Mutations in a nanobody designed against a Dabb family protein

The target is a Dabb family protein from Actinomycetaceae.

Target sequence: MLRHVVMWKISADKLGSNAVREDVAERLSAELRALVGVVPGIIDLQAGPNCMNDEENWDFGLVVDFEDEEALRNYAVHPAHLEVVKQIRAVVSARVAVDFKF

Starting nanobody, numbered sequentially along the chain: QVQLQESGGGLVQAGGSLRLSCKASGITLSKLDTTWYRQAPGKERELVALISYWGGILTVDSVKGRFTISRDNVQNTVYLEMNNLKPEDTAVYYCNAFDNNTMDDYWGQGTQVTVSS

Here is the predicted structure of the unmutated complex.
Amino acid sequence: MLRHVVMWKISADKLGSNAVREDVAERLSAELRALVGVVPGIIDLQAGPNCMNDEENWDFGLVVDFEDEEALRNYAVHPAHLEVVKQIRAVVSARVAVDFKF
Amino acid sequence: QVQLQESGGGLVQAGGSLRLSCKASGITLSKLDTTWYRQAPGKERELVALISYWGGILTVDSVKGRFTISRDNVQNTVYLEMNNLKPEDTAVYYCNAFDNNTMDDYWGQGTQVTVSS
Repeated sequence: MLRHVVMWKISADKLGSNAVREDVAERLSAELRALVGVVPGIIDLQAGPNCMNDEENWDFGLVVDFEDEEALRNYAVHPAHLEVVKQIRAVVSARVAVDFKF
Repeated sequence: QVQLQESGGGLVQAGGSLRLSCKASGITLSKLDTTWYRQAPGKERELVALISYWGGILTVDSVKGRFTISRDNVQNTVYLEMNNLKPEDTAVYYCNAFDNNTMDDYWGQGTQVTVSS
């Protein structure tokens, strides 16, 4: 199996004046969780905002498991996933990821 | 300096073919997601086809089977091969490259495709 781990940092500059960082992190996490049952090949998915009071922590993250590399590639280009990516791009300044077999 | 340069647009009769090119300088397209968008007059810009840096491909249903996206890593160029063109394919076609790590977004100037009936 393949595990895809991602973390994002929300950009203060990209947020509108009425936007709350924590609310945005939760909304995007919920949209990521909603991909379960919509995108084929997701074995398990967990996403959520940072919950610890540490300014060095990033703002929200994702752990998703796939059968193999092909399933991850299909996820990456799936229309439902791309719609979530579009919303993430609008407010995020940085992304890091690791993919590993287990 | 980063540049994306589209070429290959023009006027073509319905049923004809065109190949669009998006040549990059200052960035490496094999490390980026590259997307062809199009925008018809009075309409919103819409995604047509995407090739991810992993090589995954998406083509929207309205052009599936007629349009093919590909990447040449040696030429640092992404192509859109358009076959069996229809008048409704008339639009300005834009190349976009996106870096998933830096969140940087790059756009070309666009190339006009006009399909006559």

Every structure and effect described here is a computed prediction, not a measurement.

Mutant 1. G56N in CDR2 and T102W in CDR3 enlarge two peripheral binder residues: Gly56 grazes target Val77, and Thr102 grazes target Ser93. The prediction is essentially unchanged, so the starting design stays. Neither new side chain can be placed reliably, which leaves no evidence that the added bulk finds anything to hold.

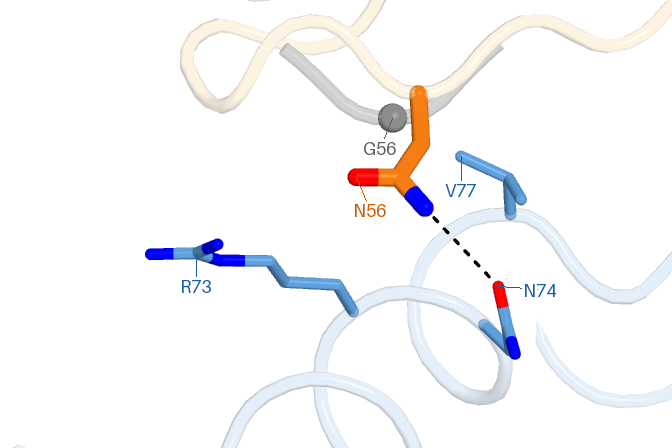
G56N near target Arg73, Asn74 and Val77, with the old residue in gray, the new one in orange and the target's residues in blue. Dashes in these pictures mark polar contacts in a single prediction; a bond that most other predictions lack is treated as absent in the text.

Mutant 2. M103L replaces a CDR3 methionine that lies against target Arg89, Val92, Ser93 and Ala94. Predicted binding stays about level, and the mutation is not kept. The leucine's placement is uncertain, but a similarly sized hydrophobic residue appears able to stand in for methionine.

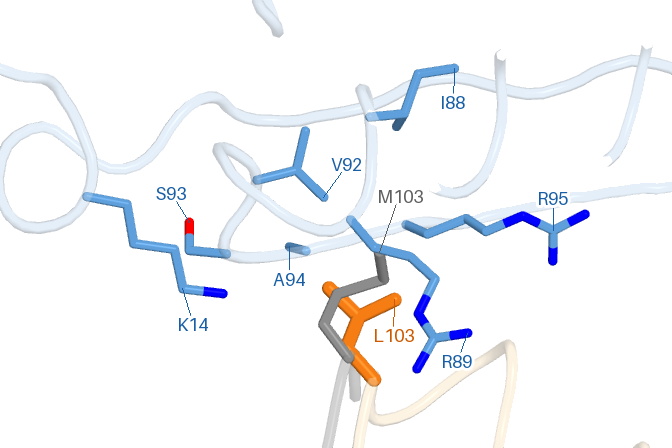
M103L among target residues including Arg89, Val92, Ser93 and Ala94.

Mutant 3. N100D puts a negative charge on a CDR3 residue in only faint contact with target Arg95. There is no clear predicted gain or loss, and the binder keeps Asn100. Asp100 forms a salt bridge with target Arg89 and rests against Arg95. Binder Asp33 also pairs with Arg89, while binder Leu50 and Trp54 reach target Val77 and His4, respectively, and binder Leu58 leaves target Pro79. The new charge pairs may only repay the cost of shedding water.

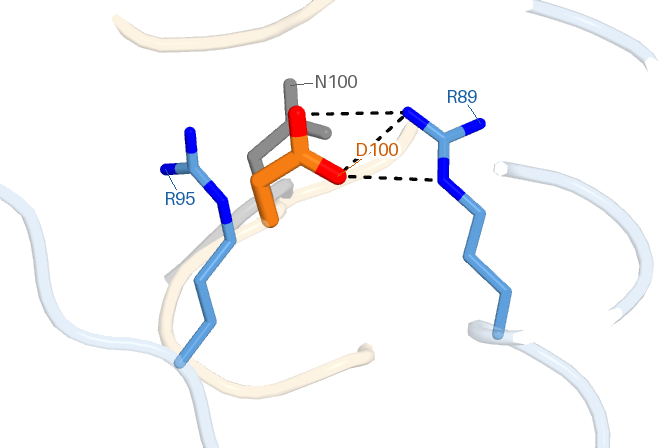
N100D beside target Arg89 and Arg95.

Mutant 4. N100G removes the same asparagine side chain from the fringe of target Arg95. The result is a predicted loss against the starting design. The glycine has no dependable modelled position. Since the asparagine makes so little contact, greater flexibility in CDR3 is one possible cause.

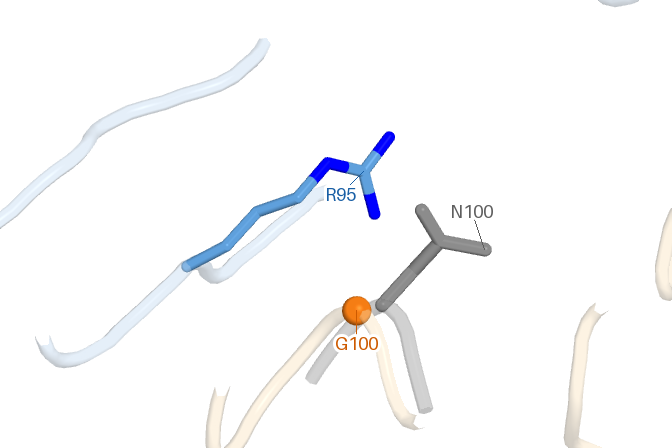
N100G beside target Arg95.

Mutant 5. L58I changes the shape of a CDR2 side chain that sits on Pro79 and Leu82, in a helical part of the target. A predicted loss follows, and the mutation is dropped. The new contacts are uncertain. Isoleucine is comparably hydrophobic but branches closer to the backbone, so it may cover this patch less well.

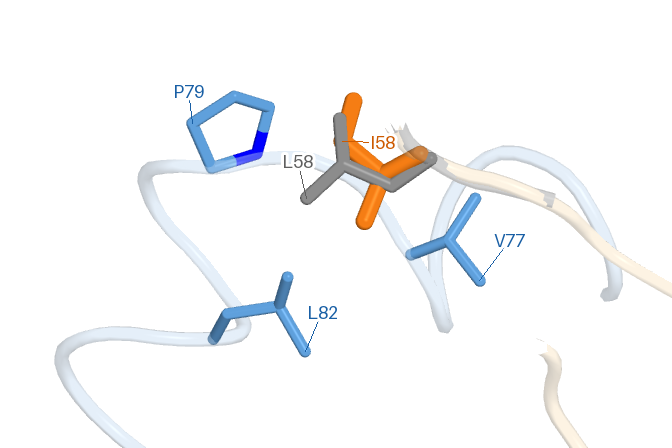
L58I with target Val77, Pro79 and Leu82.

Mutant 6. G56L adds bulk where the binder skims target Val77, and L58E puts an acid in place of the leucine on target Pro79 and Leu82. Together they give a predicted loss. Neither residue is positioned with confidence. A carboxylate would be a poor partner for that nonpolar patch, although its effect cannot be separated from that of G56L.

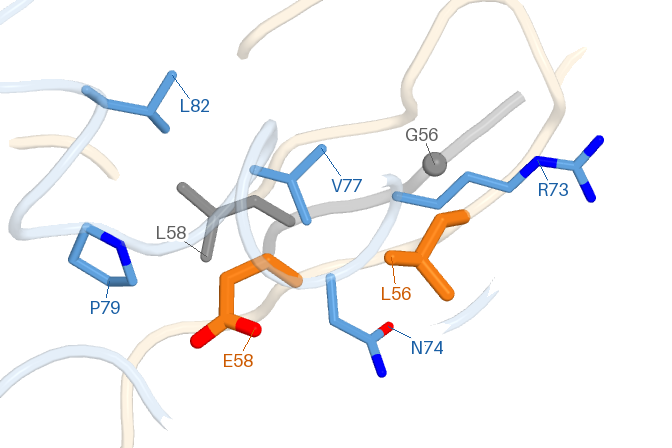
G56L and L58E with target Arg73, Asn74, Val77, Pro79 and Leu82.

Mutant 7. F98Y adds a hydroxyl to the CDR3 ring lying against target Arg89, while N100S shortens the residue at the edge of target Arg95. The pair registers a predicted loss, leaving the starting sequence as the best design so far. The modelled arrangement is too uncertain to show which mutation is responsible, or why.

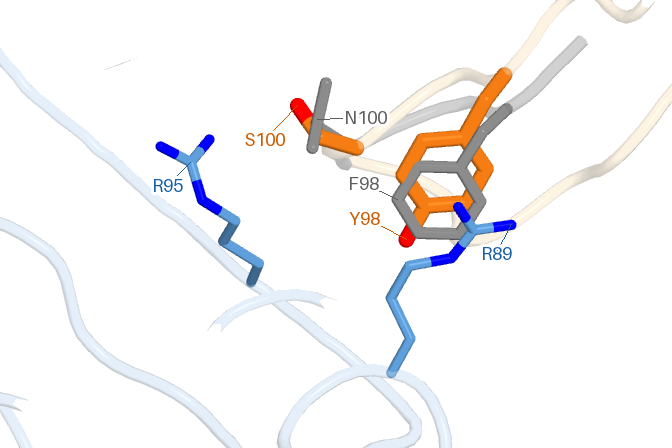
F98Y and N100S beside target Arg89 and Arg95.

Mutant 8. L58Y exchanges the leucine on target Pro79 and Leu82 for an aromatic residue. This yields a predicted gain and becomes the best design so far. Binder Tyr58 meets the same two residues, so the benefit probably comes from a better fit. A broad, flat ring is well suited to lying against proline and can cover the neighbouring leucine too.

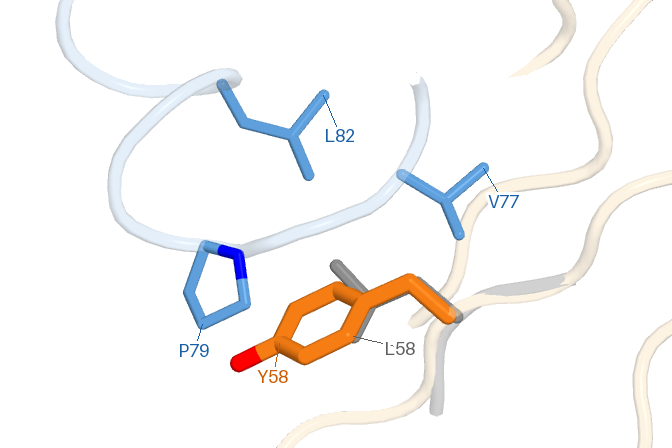
L58Y with target Val77, Pro79 and Leu82.

Mutant 9. W54Y replaces a CDR2 tryptophan that contacts Leu72, Arg73 and Ala76 on a target helix and has a backbone hydrogen bond with Arg73. The predicted gain is large, and Tyr54 is carried forward with Tyr58. The tyrosine still lies against all three helix residues and adds hydrogen bonds to His4 and Asp99 in the target's strands. Elsewhere, binder Met103 loses target Ala94. The likely advantage is a ring that preserves the packing while presenting a hydroxyl to nearby polar partners.

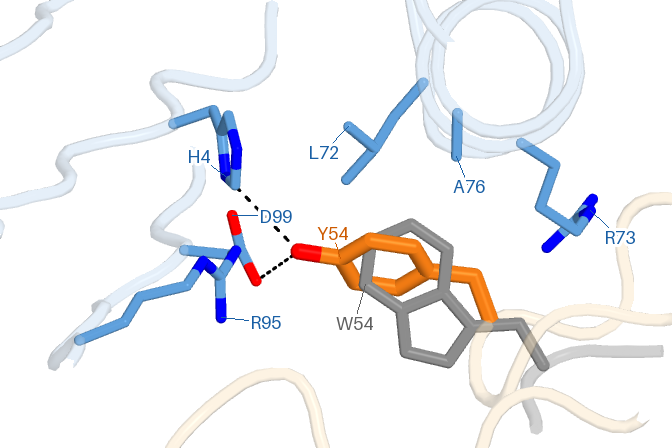
W54Y among target His4, Leu72, Arg73, Ala76 and Asp99.

Mutant 10. L50Y enlarges a CDR2 leucine that, in the best design so far, rests on target Val77. It brings a large predicted loss and is discarded. Tyr50 touches both Val77 and Leu82 of the target, but the contacts around target Arg89 shift: binder Met103 and Asp105 let go of it as binder Asp33 and Asn100 engage it. The ring may be too bulky to fit without disturbing how the nanobody sits.

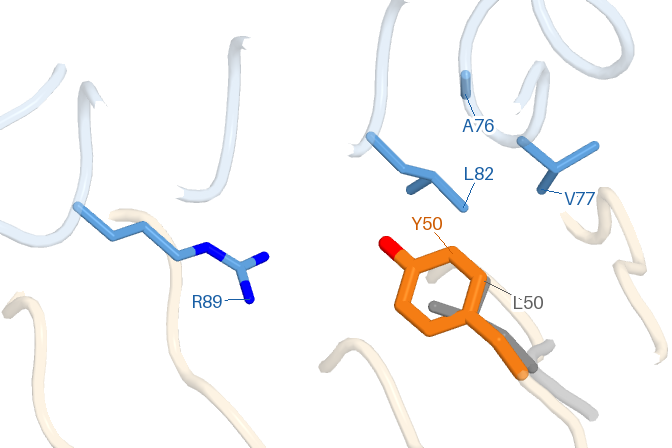
L50Y with target Ala76, Val77, Leu82 and Arg89.

Mutant 11. Y58W expands the ring now covering target Val77, Pro79 and Leu82, and F98A removes the ring against target Arg89. The predicted effect is neutral, and neither is adopted. Trp58 keeps the same partners. Ala98 hardly reaches Arg89, but binder Asp99 and Met103 gain backbone hydrogen bonds with that arginine, while binder Asn100 leaves target Arg95. Both mutations may be tolerated, or their effects may cancel.

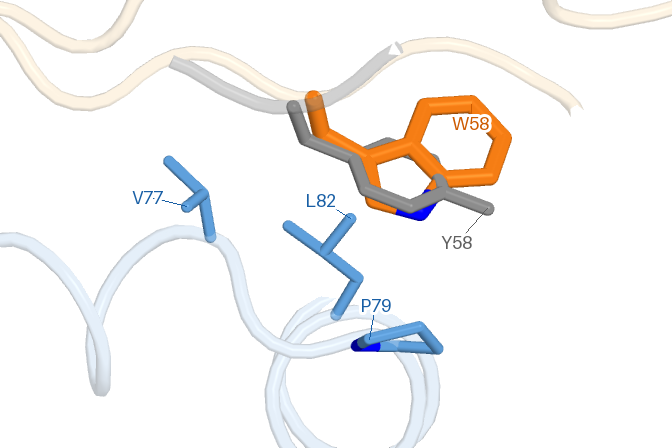
Y58W with target Val77, Pro79 and Leu82.

Mutant 12. Y58R substitutes a positive side chain for the ring on target Val77, Pro79 and Leu82, and M103L alters the residue on target Arg89, Val92 and Ser93. The combination produces a predicted loss. Arg58 no longer reaches Leu82, and Leu103 trades Arg89 for target Ala94. Binder Asn101 loses its backbone hydrogen bond with target Arg95, and binder Asp33 and Asn100 replace Asp105 as partners of Arg89. Because M103L alone is neutral in the starting design, removal of the ring is the likelier cause.

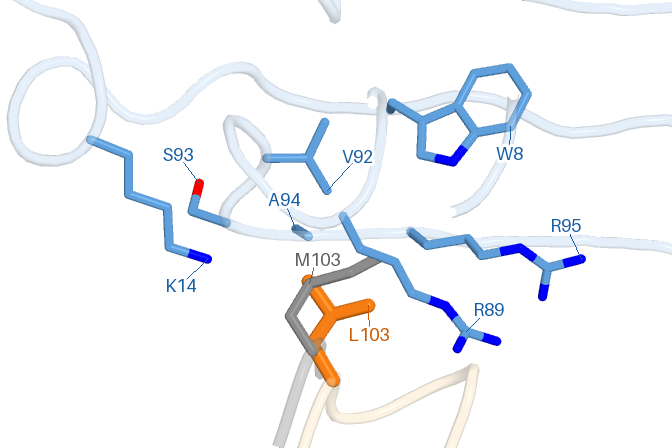
M103L among target residues including Arg89, Val92, Ser93, Ala94 and Arg95.

Mutant 13. N101Y changes a CDR3 asparagine that holds target Arg95 through both a backbone-to-backbone hydrogen bond and a further hydrogen bond. A large predicted loss rules the mutant out. Tyr101 retains only the backbone link, and binder Tyr54 loses its bond to target His4. A compact amide seems to suit this target strand, where a bulky ring may unsettle other contacts.

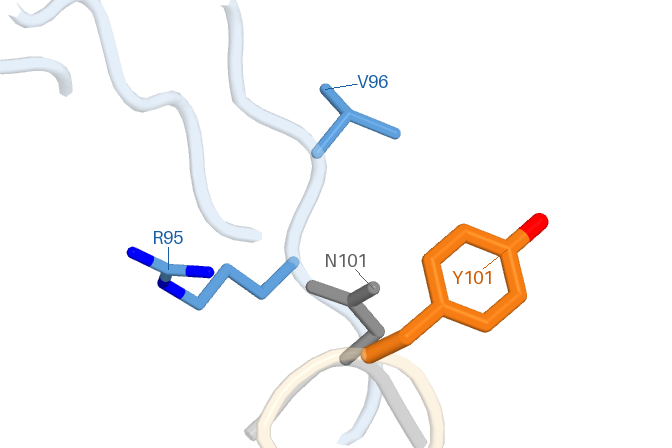
N101Y beside target Arg95 and Val96.

Mutant 14. T102S takes a methyl group off the threonine that brushes target Ser93. The prediction hardly moves, so Thr102 remains. Serine makes the same marginal contact, suggesting that the methyl contributes little.

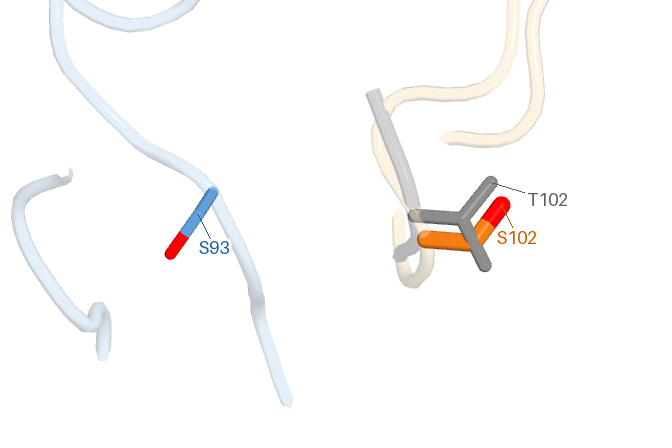
T102S beside target Ser93.

Mutant 15. I57T and M103Q make two binder residues more polar: Ile57 just reaches target Val77, and Met103 lies on target Arg89, Val92 and Ser93. With a predicted gain, both enter the best design so far. Thr57 stays peripheral, and Gln103 keeps Val92 and Ser93 but not Arg89. Binder Tyr54 and Asn101 settle against target Asp99 and Arg95, respectively, while binder Tyr58 leaves Val77. Polar side chains may suit these sites better, but neither mutation can be credited alone.

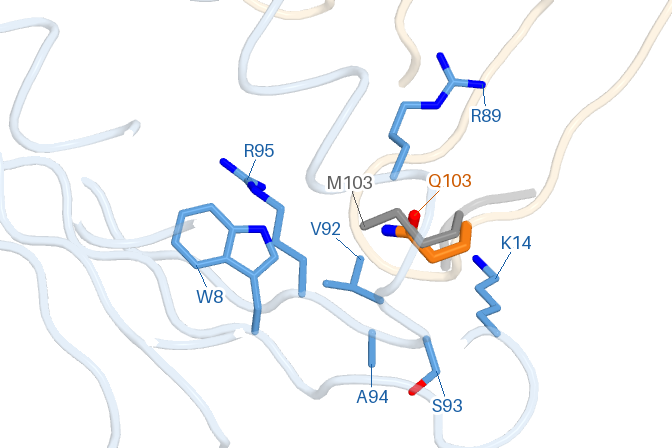
M103Q among target residues including Arg89, Val92 and Ser93.

Mutant 16. S52N lengthens a CDR2 serine at the margin of target Ala76 and Val77. Y54D replaces the tyrosine that lies along target Leu72, Arg73 and Ala76 and hydrogen-bonds to target His4 and Asp99. The outcome is a large predicted loss. Asn52 makes firmer contact with Val77, but Asp54 retains only Arg73. Position 54 probably dominates, since a short acid gives up the ring's packing and could repel target Asp99, though S52N is not tested separately.

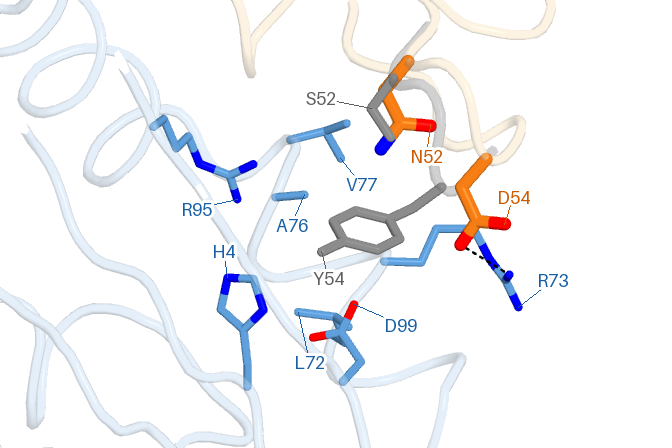
S52N and Y54D with target His4, Leu72, Arg73, Ala76, Val77 and Asp99.

Mutant 17. Y53D adds a negative charge where CDR2 lightly meets target Arg95, and D99N neutralizes the binder's own Asp99, which has no consistent target contact. The mutant shows a predicted gain, and both mutations are kept. Neither new residue engages the target persistently. However, target Arg89 gains a salt bridge with binder Asp33 and a hydrogen bond with binder Asn100, while binder Tyr54 leaves target Ala76. The effect is presumably indirect, through loop shape or charge distribution, and cannot be assigned to either mutation.

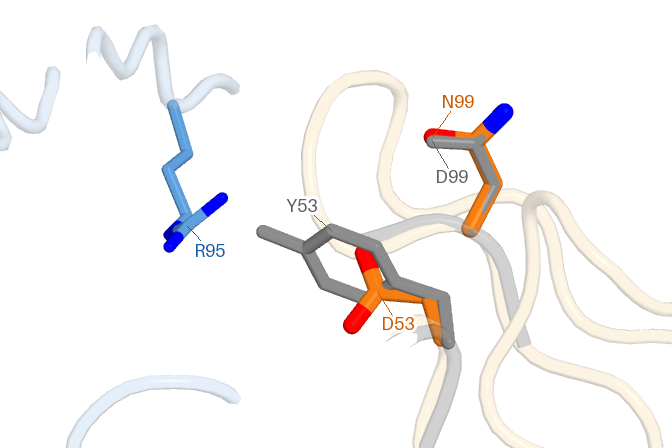
Binder mutations Y53D and D99N with target Arg95.

Mutant 18. Y54F removes the hydroxyl from the residue that contacts target Leu72 and Arg73 and hydrogen-bonds to target Asp99. Y58K puts lysine in place of the ring on target Pro79 and Leu82. Relative to the best design so far, this is a large predicted loss. Phe54 keeps its neighbours and adds target His4 and Ala76, but lacks the hydrogen bond. Lys58 abandons both partners for target Val77. Extra packing at position 54 apparently cannot make up for the contacts given up.

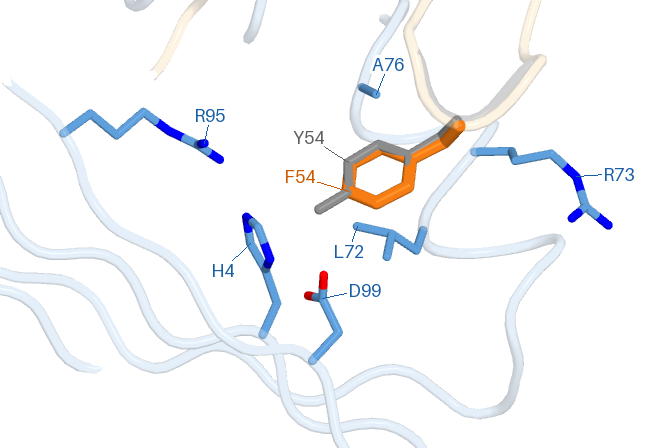
Y54F among target His4, Leu72, Arg73, Ala76 and Asp99.

Mutant 19. Y54F alone changes the tyrosine on target Leu72, Arg73 and Asp99, leaving binder Tyr58 intact. It gives a predicted loss and is not kept. Phe54 lies against target Leu72, Arg73 and Ala76 and has a backbone hydrogen bond with Arg73, but loses Asp99. This isolates the hydroxyl, whose value most likely lies in hydrogen bonding. The larger loss in mutant 18 suggests that Y58K carries a cost of its own.

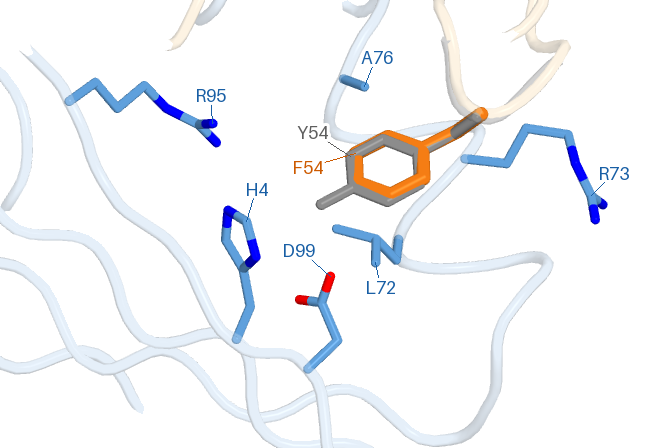
Y54F with target His4, Leu72, Arg73, Ala76, Arg95 and Asp99.

The best design overall is mutant 17, which carries Y53D, W54Y, I57T, L58Y, D99N and M103Q. It shows a large predicted gain over the starting nanobody, and its interface is modelled with confidence.

Final sequence: QVQLQESGGGLVQAGGSLRLSCKASGITLSKLDTTWYRQAPGKERELVALISDYGGTYTVDSVKGRFTISRDNVQNTVYLEMNNLKPEDTAVYYCNAFNNNTQDDYWGQGTQVTVSS

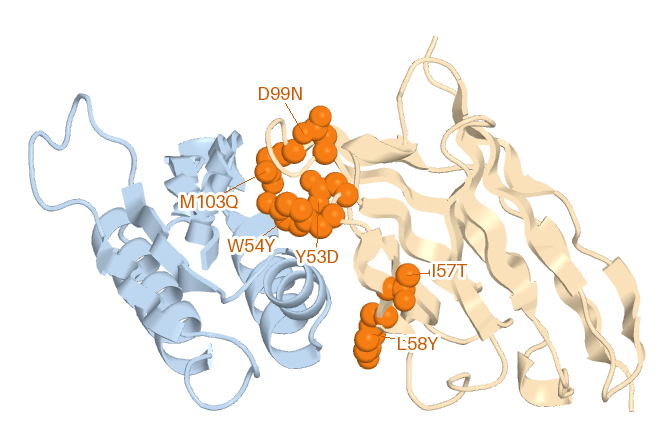
The final complex, with the target in pale blue, the binder in pale orange and the side chains that differ from the start as orange spheres.

Against this target, the predictions favor two aromatic anchors in CDR2. Binder position 54 does best with tyrosine, whose ring lies on target Leu72 and Arg73 while its hydroxyl reaches target Asp99. Position 58 favors a ring over target Pro79 and Leu82: tyrosine improves on leucine, and tryptophan may also serve. Nearby, position 50, on target Val77, strongly prefers leucine to the bulkier tyrosine.

In CDR3, the favored design uses amide side chains. Binder Asn101 holds target Arg95, Gln103 lies on target Val92 and Ser93, and Asn100 joins binder Asp33 and Phe98 around target Arg89. The case is strongest for Asn101, whereas Gln103, like binder Asp53, Thr57 and Asn99, is supported only as part of a pair. Extra salt bridges to target Arg89 do not by themselves ensure a predicted gain.

The predictions argue against removing the hydroxyl at binder position 54, placing tyrosine at 50 or 101, and using glycine at 100 or isoleucine at 58. On the evidence of double mutants, they also disfavor aspartate at 54 and a charge of either sign at 58, where the target offers a nonpolar surface.